# Side-chain substitutions in a minibinder against a DUF3168 protein

The target is a DUF3168 domain-containing protein from Alphaproteobacteria.

Target sequence: MDASWPVQKALFSVLDAALECDVHDNVPSNAQMPYVVIGDDTQVPEDTKTSLGFGVTVTLHVWSDASDGRREAKQLLGEIYGVLHDADLTIDGMDAISCRFEFSETIPDVDDRLTHGVARYRIGADKVA

Starting binder sequence: NDGEESSEERIIIGLLLIILYFIVREKGRRGELSKHEVPRLRNQIVDRLAGSPLWDVFIALAR

Here is the predicted structure of the unmutated complex.
């Protein structure tokens, strides 16, 4: 059971194409904010009577060092929502079933002058027979 | 821990993650972590907290 990497590649491809900021799996030491990070995922089996499937939950992070960073982070979270919610993803070796928004938050960090946004998405995918 | 986390273990781990988060935040404020290290460490902690039963508590404390 290994939907993690194909899902991560699909998310990277869609977000990198749609967003103006950089998208990272591993943040390089010289990364320029704002940026988006594809975080850890968890997966569970979601078999049906006729298919082998997976539910993959992925956490995404947004970072901003702007003076209006809460606004910038919320804008980026909204752009991610517009790209991912109900998206038709291309997932290698799998039939993409769904991509659904679960939640997002901005974590207040006013003392550091950094803004951290967090979102989670649930991706459903079936293994190709 | 014998394999699967109990409800109590998930709460304890969540509390430890919250403590660690604020330690990392304070070190960042003091300049003890680089600009690159702060997001990396906070992402790792938040990845675990986002699935935790203590998520709403964490958000309330972070404000």
């Amino acid at each position: 059971m290994d939907a993690s990497w194909p899902v991560q590649k699909a998310l990277f491809s869609v977000l990198d194409a749609a967003l103006e900021c950089d998208v990272h799996d591993n943040v390089p030491s010289n990364a320029q904010m704002p940026y988006v990070v594809i975080g850890d995922d968890t997966q569970v089996p979601e078999d049906t009577k006729t298919s082998l499937g997976f539910g993959v939950t992925v956490t995404l992070h947004v970072w901003s060092d702007a003076s209006d960073g809460r606004r910038e982070a919320k804008q980026l979270l909204g752009e991610i929502y517009g790209v991912l919610h109900d998206a038709d993803l291309t997932i290698d070796g799998m039939d993409a079933i769904s991509c659904r928004f679960e939640f997002s938050e901005t974590i207040p960090d006013v003392d550091d002058r950094l803004t951290h946004g967090v979102a989670r998405y649930r991706i459903g995918a079936d293994k190709v027979a | 821990n014998d394999g699967e986390e109990s409800s109590e273990e998930r709460i304890i781990i969540g509390l430890l993650l919250i403590i660690l988060y604020f330690i990392v935040r304070e070190k960042g404020r003091r300049g003890e972590l680089s600009k690159h290290e702060v997001p990396r460490l906070r992402n790792q902690i938040v990845d675990r907290l986002a699935g935790s039963p203590l998520w709403d508590v964490f958000i309330a404390l972070a404000r």

All structures and binding outcomes described here are computed rather than measured.

## The second helix and its flanks

The first variant changes binder Asp47 to Leu. The aspartate lies against target Gly39 and Asp40, hydrogen bonding to the Asp40 backbone and to His61. Compared with the parent sequence, meaning the best design so far, it ranks far lower for predicted binding. No reliable pose emerges, but the hydrogen bonds plausibly outweigh any repulsion between the two aspartates.

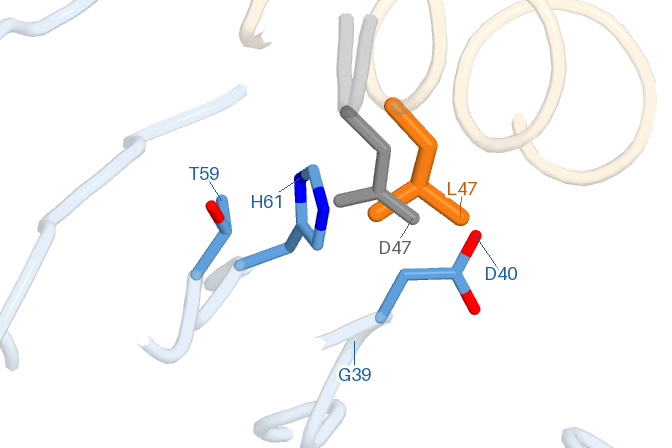
Asp47 to Leu, with the old side chain gray, the new orange, and target Gly39, Asp40, Thr59 and His61 blue. Here and below, any dashes link polar atoms that lie close in one sampled model; only those that persist from model to model count as bonds in the text.

The next variant pairs Tyr21 to Phe with Arg63 to His. The tyrosine grazes target Ile107, and the arginine rests on target Pro108. Predicted affinity improves, and both substitutions are carried forward. Phe21 packs against target Ile107, while His63 keeps the proline contact and hydrogen bonds to the target Thr106 backbone. Either could account for the gain.

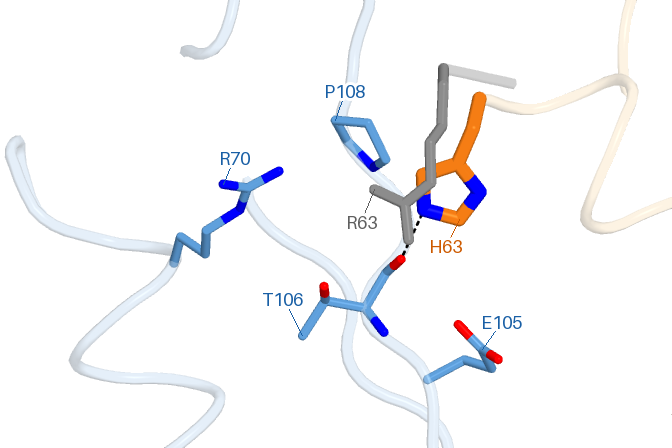
Arg63 to His, with target Glu105, Thr106 and Pro108.

Pro39 to Ile replaces a residue resting on target Trp63. Modelled binding rises, and Ile39 enters the parent sequence. It touches both target Met33 and Trp63, and may help by covering more nonpolar surface or by suiting the helix better than proline.

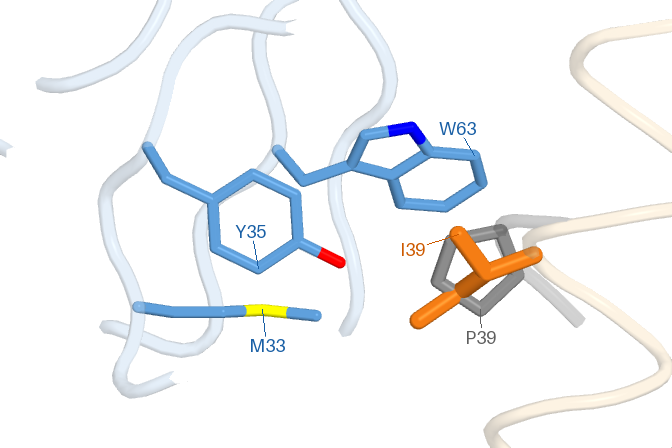
Pro39 to Ile, with target Met33, Tyr35 and Trp63.

Arg42 to Lys accompanies Asn43 to Leu. The arginine contacts target Trp63 and His116 and forms a salt bridge with Asp109; the asparagine hydrogen bonds to target His61 and Trp63. The pair is expected to impair binding severely. Lys42 keeps the salt bridge but loses target His116, while Leu43 meets target Val37 and His61 without hydrogen bonding. Lost polar contacts are a likely cause, though neither substitution is isolated.

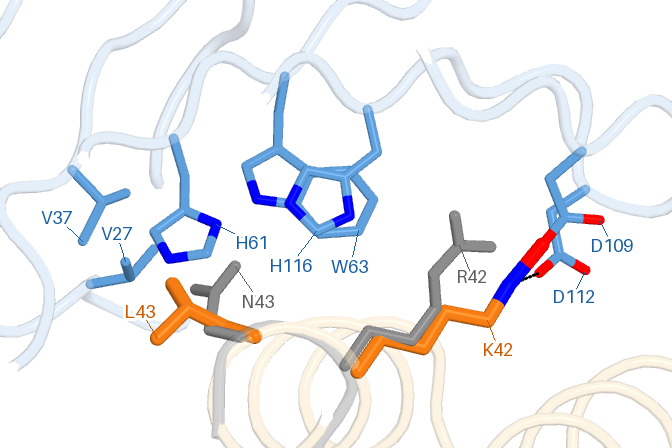
Arg42 to Lys and Asn43 to Leu, with target His61, Trp63, Asp109 and His116.

## Packing across the target's sheet

Phe58 to Asp replaces a ring lying on target Ile107. The predicted consequence is a large loss of binding. Asp58 finds no stable partner, suggesting that a short, charged side chain cannot cover this hydrophobic patch.

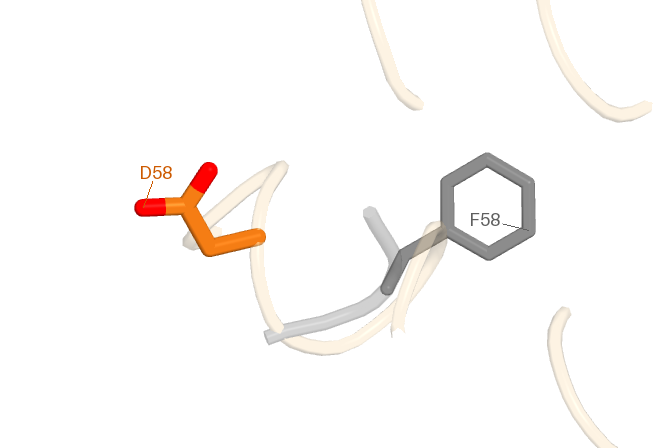
Phe58 to Asp, with the old binder superimposed on the new pose.

Arg42 to Val and Trp55 to Ile come together. The arginine engages target Trp63, Asp109 and His116, and the tryptophan spans target Phe103, Glu105 and Val118. This variant ranks below the parent sequence for predicted binding. Val42 retains only target Trp63, and Ile55 only target Phe103, so reduced coverage at either site may be responsible.

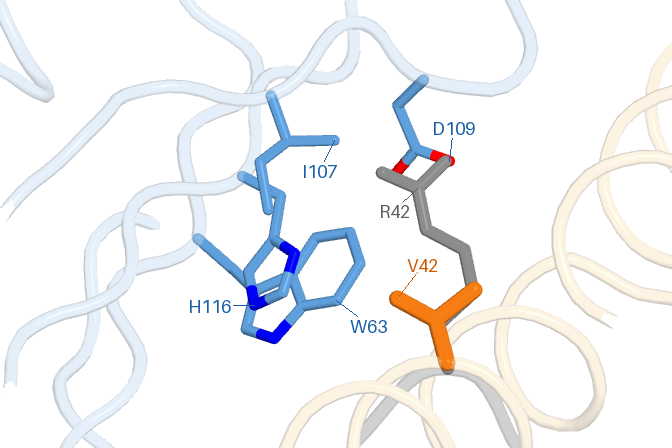
Arg42 to Val, with target Trp63, Asp109 and His116.

Lys35 to Glu reverses the charge of a residue touching target Leu114. Predicted affinity is about the same, and the parent sequence stays. Glu35 keeps that contact and adds a salt bridge to target Arg113, perhaps too exposed to water to contribute much.

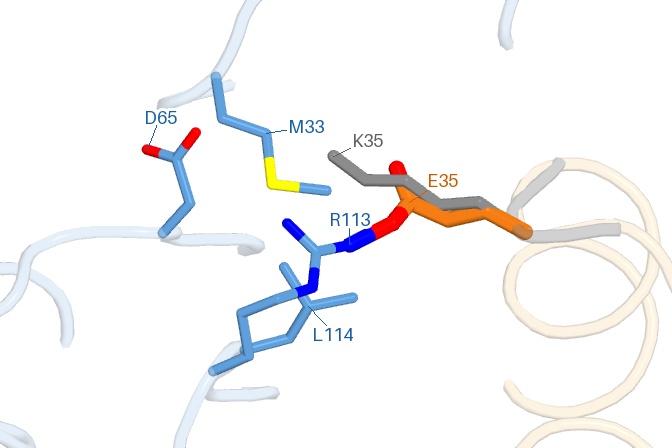
Lys35 to Glu, with target Arg113 and Leu114.

Val46 to Met lengthens a side chain seated among target His61, His116 and Val118. Modelled binding holds steady, and valine is kept. Methionine trades target His61 for Ile107, and extra packing elsewhere may be offset by hydrogen bonds lost from binder Arg42 and His63.

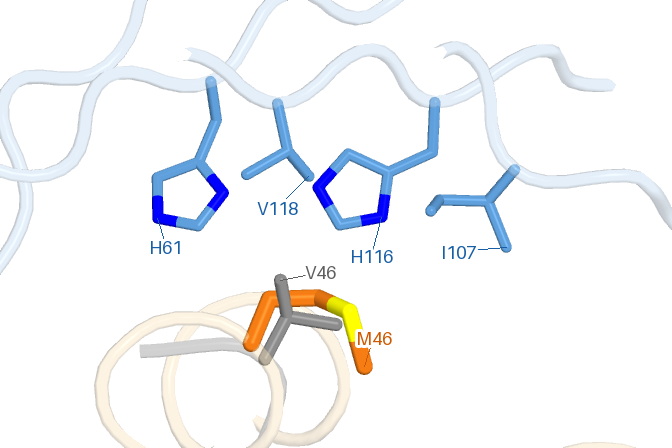
Val46 to Met, with target His61, Ile107, His116 and Val118.

Ile39 to Phe is combined with Asp47 to Thr. The isoleucine touches target Met33 and Trp63, while the aspartate bonds to target His61 and the Asp40 backbone. Binding is expected to weaken greatly. Phe39 adds contact with target Leu114; Thr47 keeps the histidine bond but leaves target Asp40 for Thr59. The missing backbone bond is a plausible cause, although the bulkier ring may contribute.

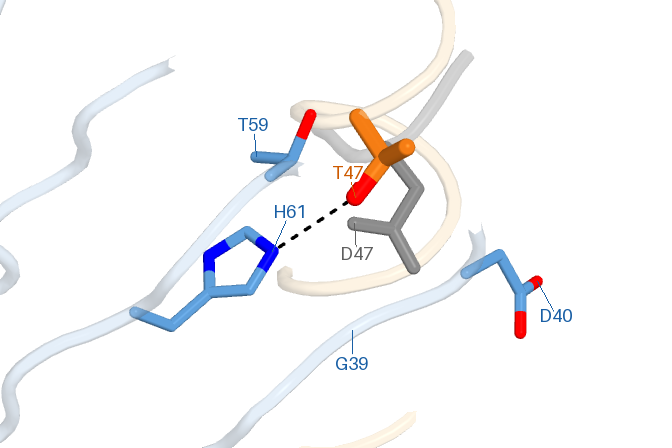
Asp47 to Thr, with target Asp40, Thr59 and His61.

Lys35 to Arg and Ile39 to Leu alter residues touching, respectively, target Leu114 and target Met33 and Trp63. The computed result is a loss of affinity. Arg35 keeps its partner, while Leu39 shifts from target Met33 to Leu114. Side-chain shape at binder position 39 may matter, but its effect cannot be separated from the arginine's.

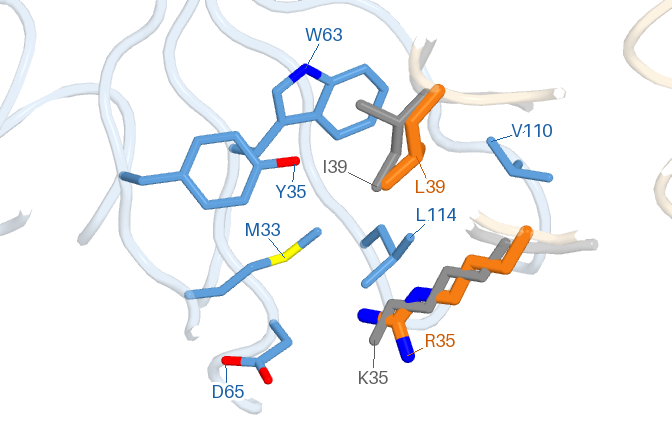
Ile39 to Leu and Lys35 to Arg, with target Met33, Trp63 and Leu114.

## The target's acidic loop and the His61 region

Phe21 to Tyr is paired with Arg42 to Leu. The phenylalanine now only brushes target Ile107, and the arginine contacts target Trp63, Asp109 and His116. The variant ranks higher for predicted binding and becomes the parent sequence. Leu42 touches just target Trp63, and Tyr21 remains peripheral. However, binder Arg25 gains a hydrogen bond to the target Asp109 backbone, and binder Ile59 and Ala62 settle onto target Ile107. These contacts may outweigh the lost salt bridge, though neither substitution can be credited alone.

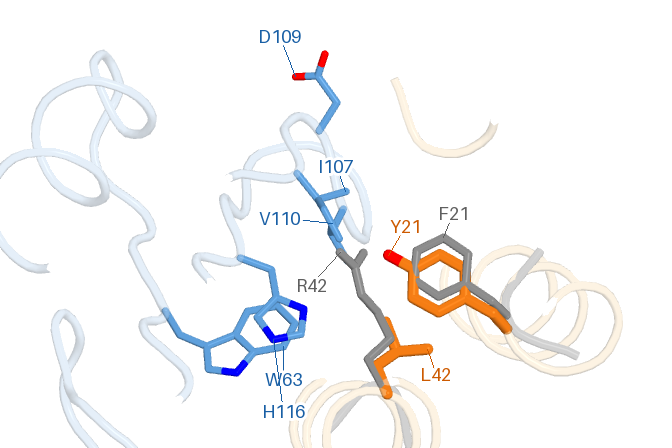
Arg42 to Leu and Phe21 to Tyr, with target Trp63, Ile107 and Asp109.

Asp47 to Arg and Ile59 to His replace the aspartate bonded to target Asp40 and His61 and an isoleucine lying on target Glu105 and Ile107. Predicted affinity is greatly diminished. The complex cannot be modelled reliably, so contacts offer no explanation, but the result matches the earlier replacements of Asp47.

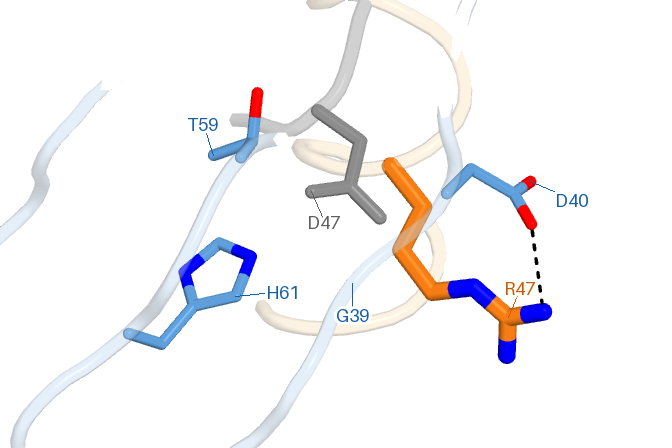
Asp47 to Arg, with target Gly39, Asp40 and His61.

Arg25 to Lys comes with Gly28 to Asn. The arginine bonds to the target Asp109 backbone and touches Val110, while the glycine skims target Asp111. Modelled binding drops. Lys25 keeps only the valine contact, and Asn28 hardly engages. The lost hydrogen bond may explain this, as may the withdrawal of binder Ile59 and Ala62 from target Ile107.

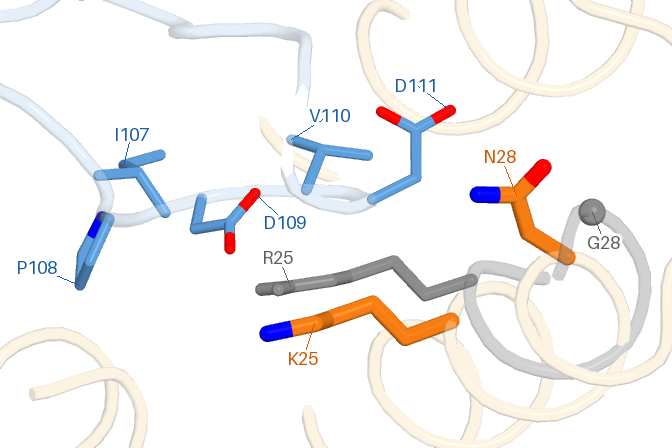
Arg25 to Lys and Gly28 to Asn, with target Asp109, Val110 and Asp111.

Lys35 to Met changes a residue that now scarcely reaches target Asp111. It is predicted to make little difference and is not adopted. Met35 rests on target Leu114, apparently a contact of little value here.

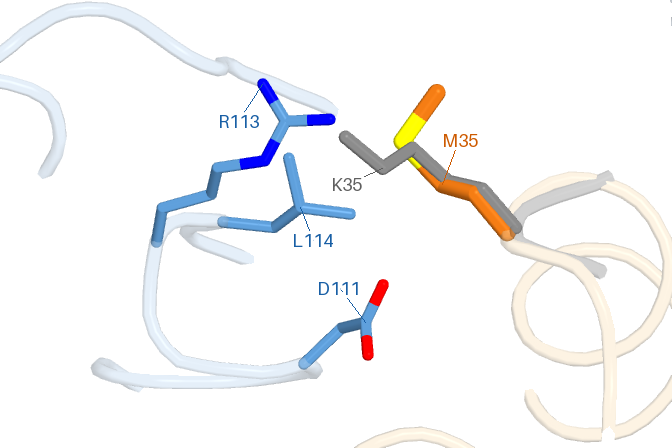
Lys35 to Met, with target Asp111, Arg113 and Leu114.

Asn43 to Thr alters the hydrogen-bond partner of target His61 and Trp63. The computed effect on binding is negligible, and asparagine stays. Thr43 keeps the tryptophan bond and packs against target Val27 and His61, which may compensate for the lost histidine bond.

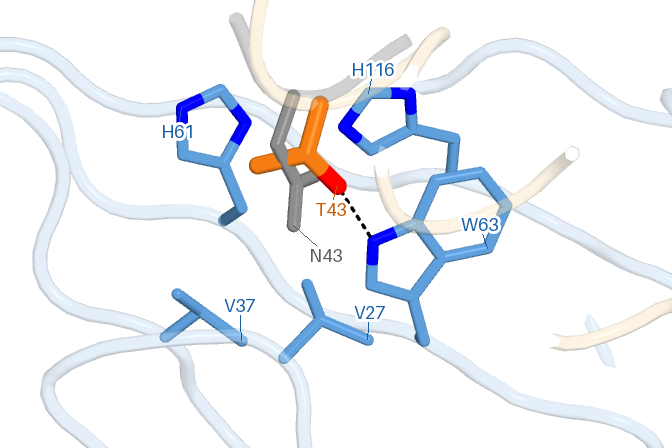
Asn43 to Thr, with target Val27, His61 and Trp63.

Val38 to Arg joins Asp47 to Pro. The valine touches target Asp111, and the aspartate bonds to target Asp40 and His61. The variant ranks below the parent sequence for predicted binding. Arg38 forms a salt bridge with target Asp109, whose backbone bond to binder Arg25 disappears. Pro47 sits on target Thr59 and His61 without the aspartate's hydrogen bonds. Either loss could contribute.

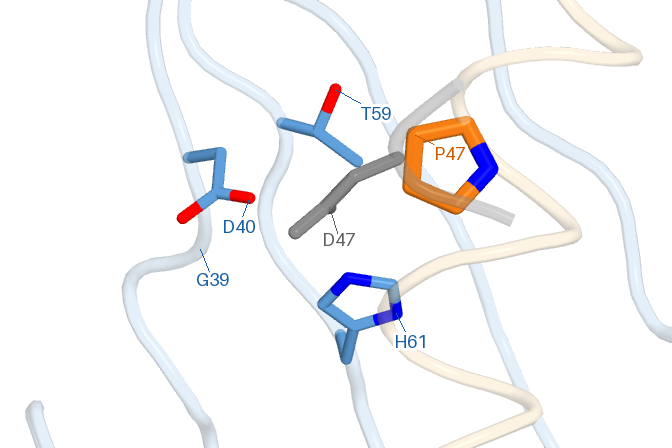
Asp47 to Pro, with target Asp40, Thr59 and His61.

## The rim between the first two helices

Arg29 to Asn is combined with Ile39 to Val. The arginine grazes target Asp109 and Asp111, and the isoleucine covers target Met33, Trp63 and Leu114. Predicted affinity is retained, leaving the parent sequence unchanged. Asn29 bonds to the target Asp112 backbone, and Val39 keeps only target Trp63. The new bond may compensate, or a beta-branched residue on the tryptophan may suffice.

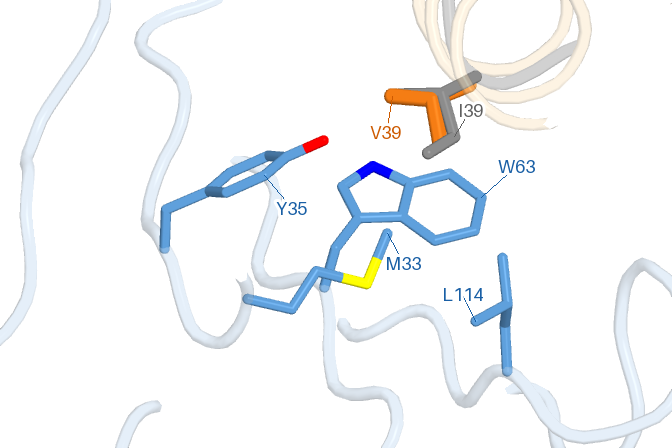
Ile39 to Val, with target Met33, Trp63 and Leu114.

His36 to Phe accompanies Asn43 to Thr. The histidine touches target Ser29, and the asparagine bonds to target His61 and Trp63. Modelled binding holds level, and neither is adopted. Phe36 spreads over target Val27, Pro28 and Ser29, while Thr43 behaves as before. Since threonine alone is neutral, the ring's extra packing seems to add little.

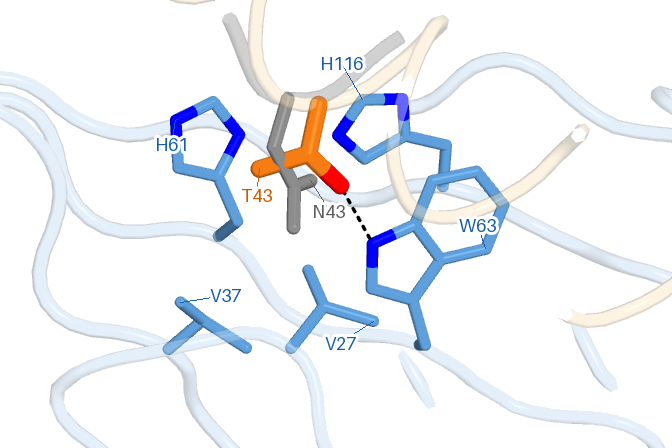
Asn43 to Thr, with target Val27, Val37, His61 and Trp63.

Lys35 to Leu replaces the lysine lightly touching target Asp111. Binding is expected to stay about the same, and lysine remains. Leu35 contacts target Asp111 and Leu114, but binder Ile39 loses the latter, suggesting that packing is merely redistributed.

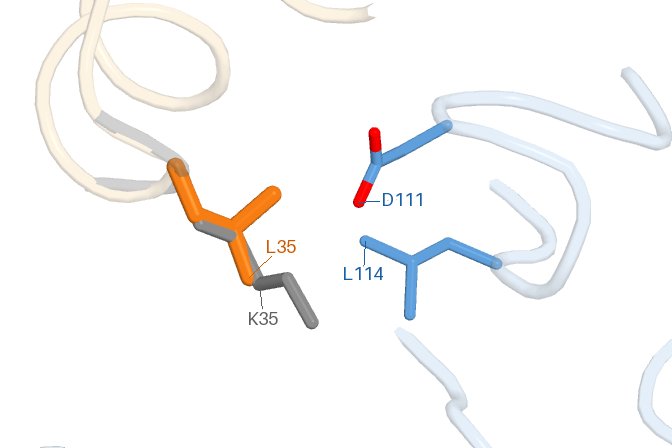
Lys35 to Leu, with target Asp111 and Leu114.

## The interface as a whole

The best design overall is: NDGEESSEERIIIGLLLIILYFIVREKGRRGELSKHEVIRLLNQIVDRLAGSPLWDVFIALAH

It carries Pro39 to Ile, Arg42 to Leu and Arg63 to His, ranks far above the start for predicted binding, and has a confidently modelled interface.

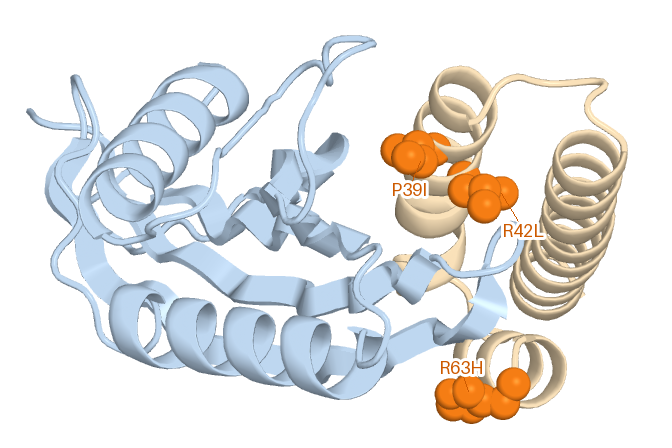
The final complex, with the target pale blue, the binder pale orange and substituted side chains as orange spheres.

The predictions favor a polar center flanked by hydrophobic packing. At the center, binder Asp47 bonds to target His61 and the Asp40 backbone, and Asn or Thr at binder position 43 bonds to target Trp63. On one side, binder Ile39 and Leu42 cover that tryptophan. On the other, binder Phe58 covers target Ile107, while binder position 46 accepts Val or Met. Paired substitutions give less direct support to binder Trp55 across the sheet, and to binder Arg25 and His63 as partners for the target's backbone.

The predictions argue most strongly against replacing binder Asp47 or putting a small charged residue in place of binder Phe58. They give little reason to pursue extra contacts at binder positions 35 and 36, or salt bridges to the target's acidic loop at the expense of backbone hydrogen bonds.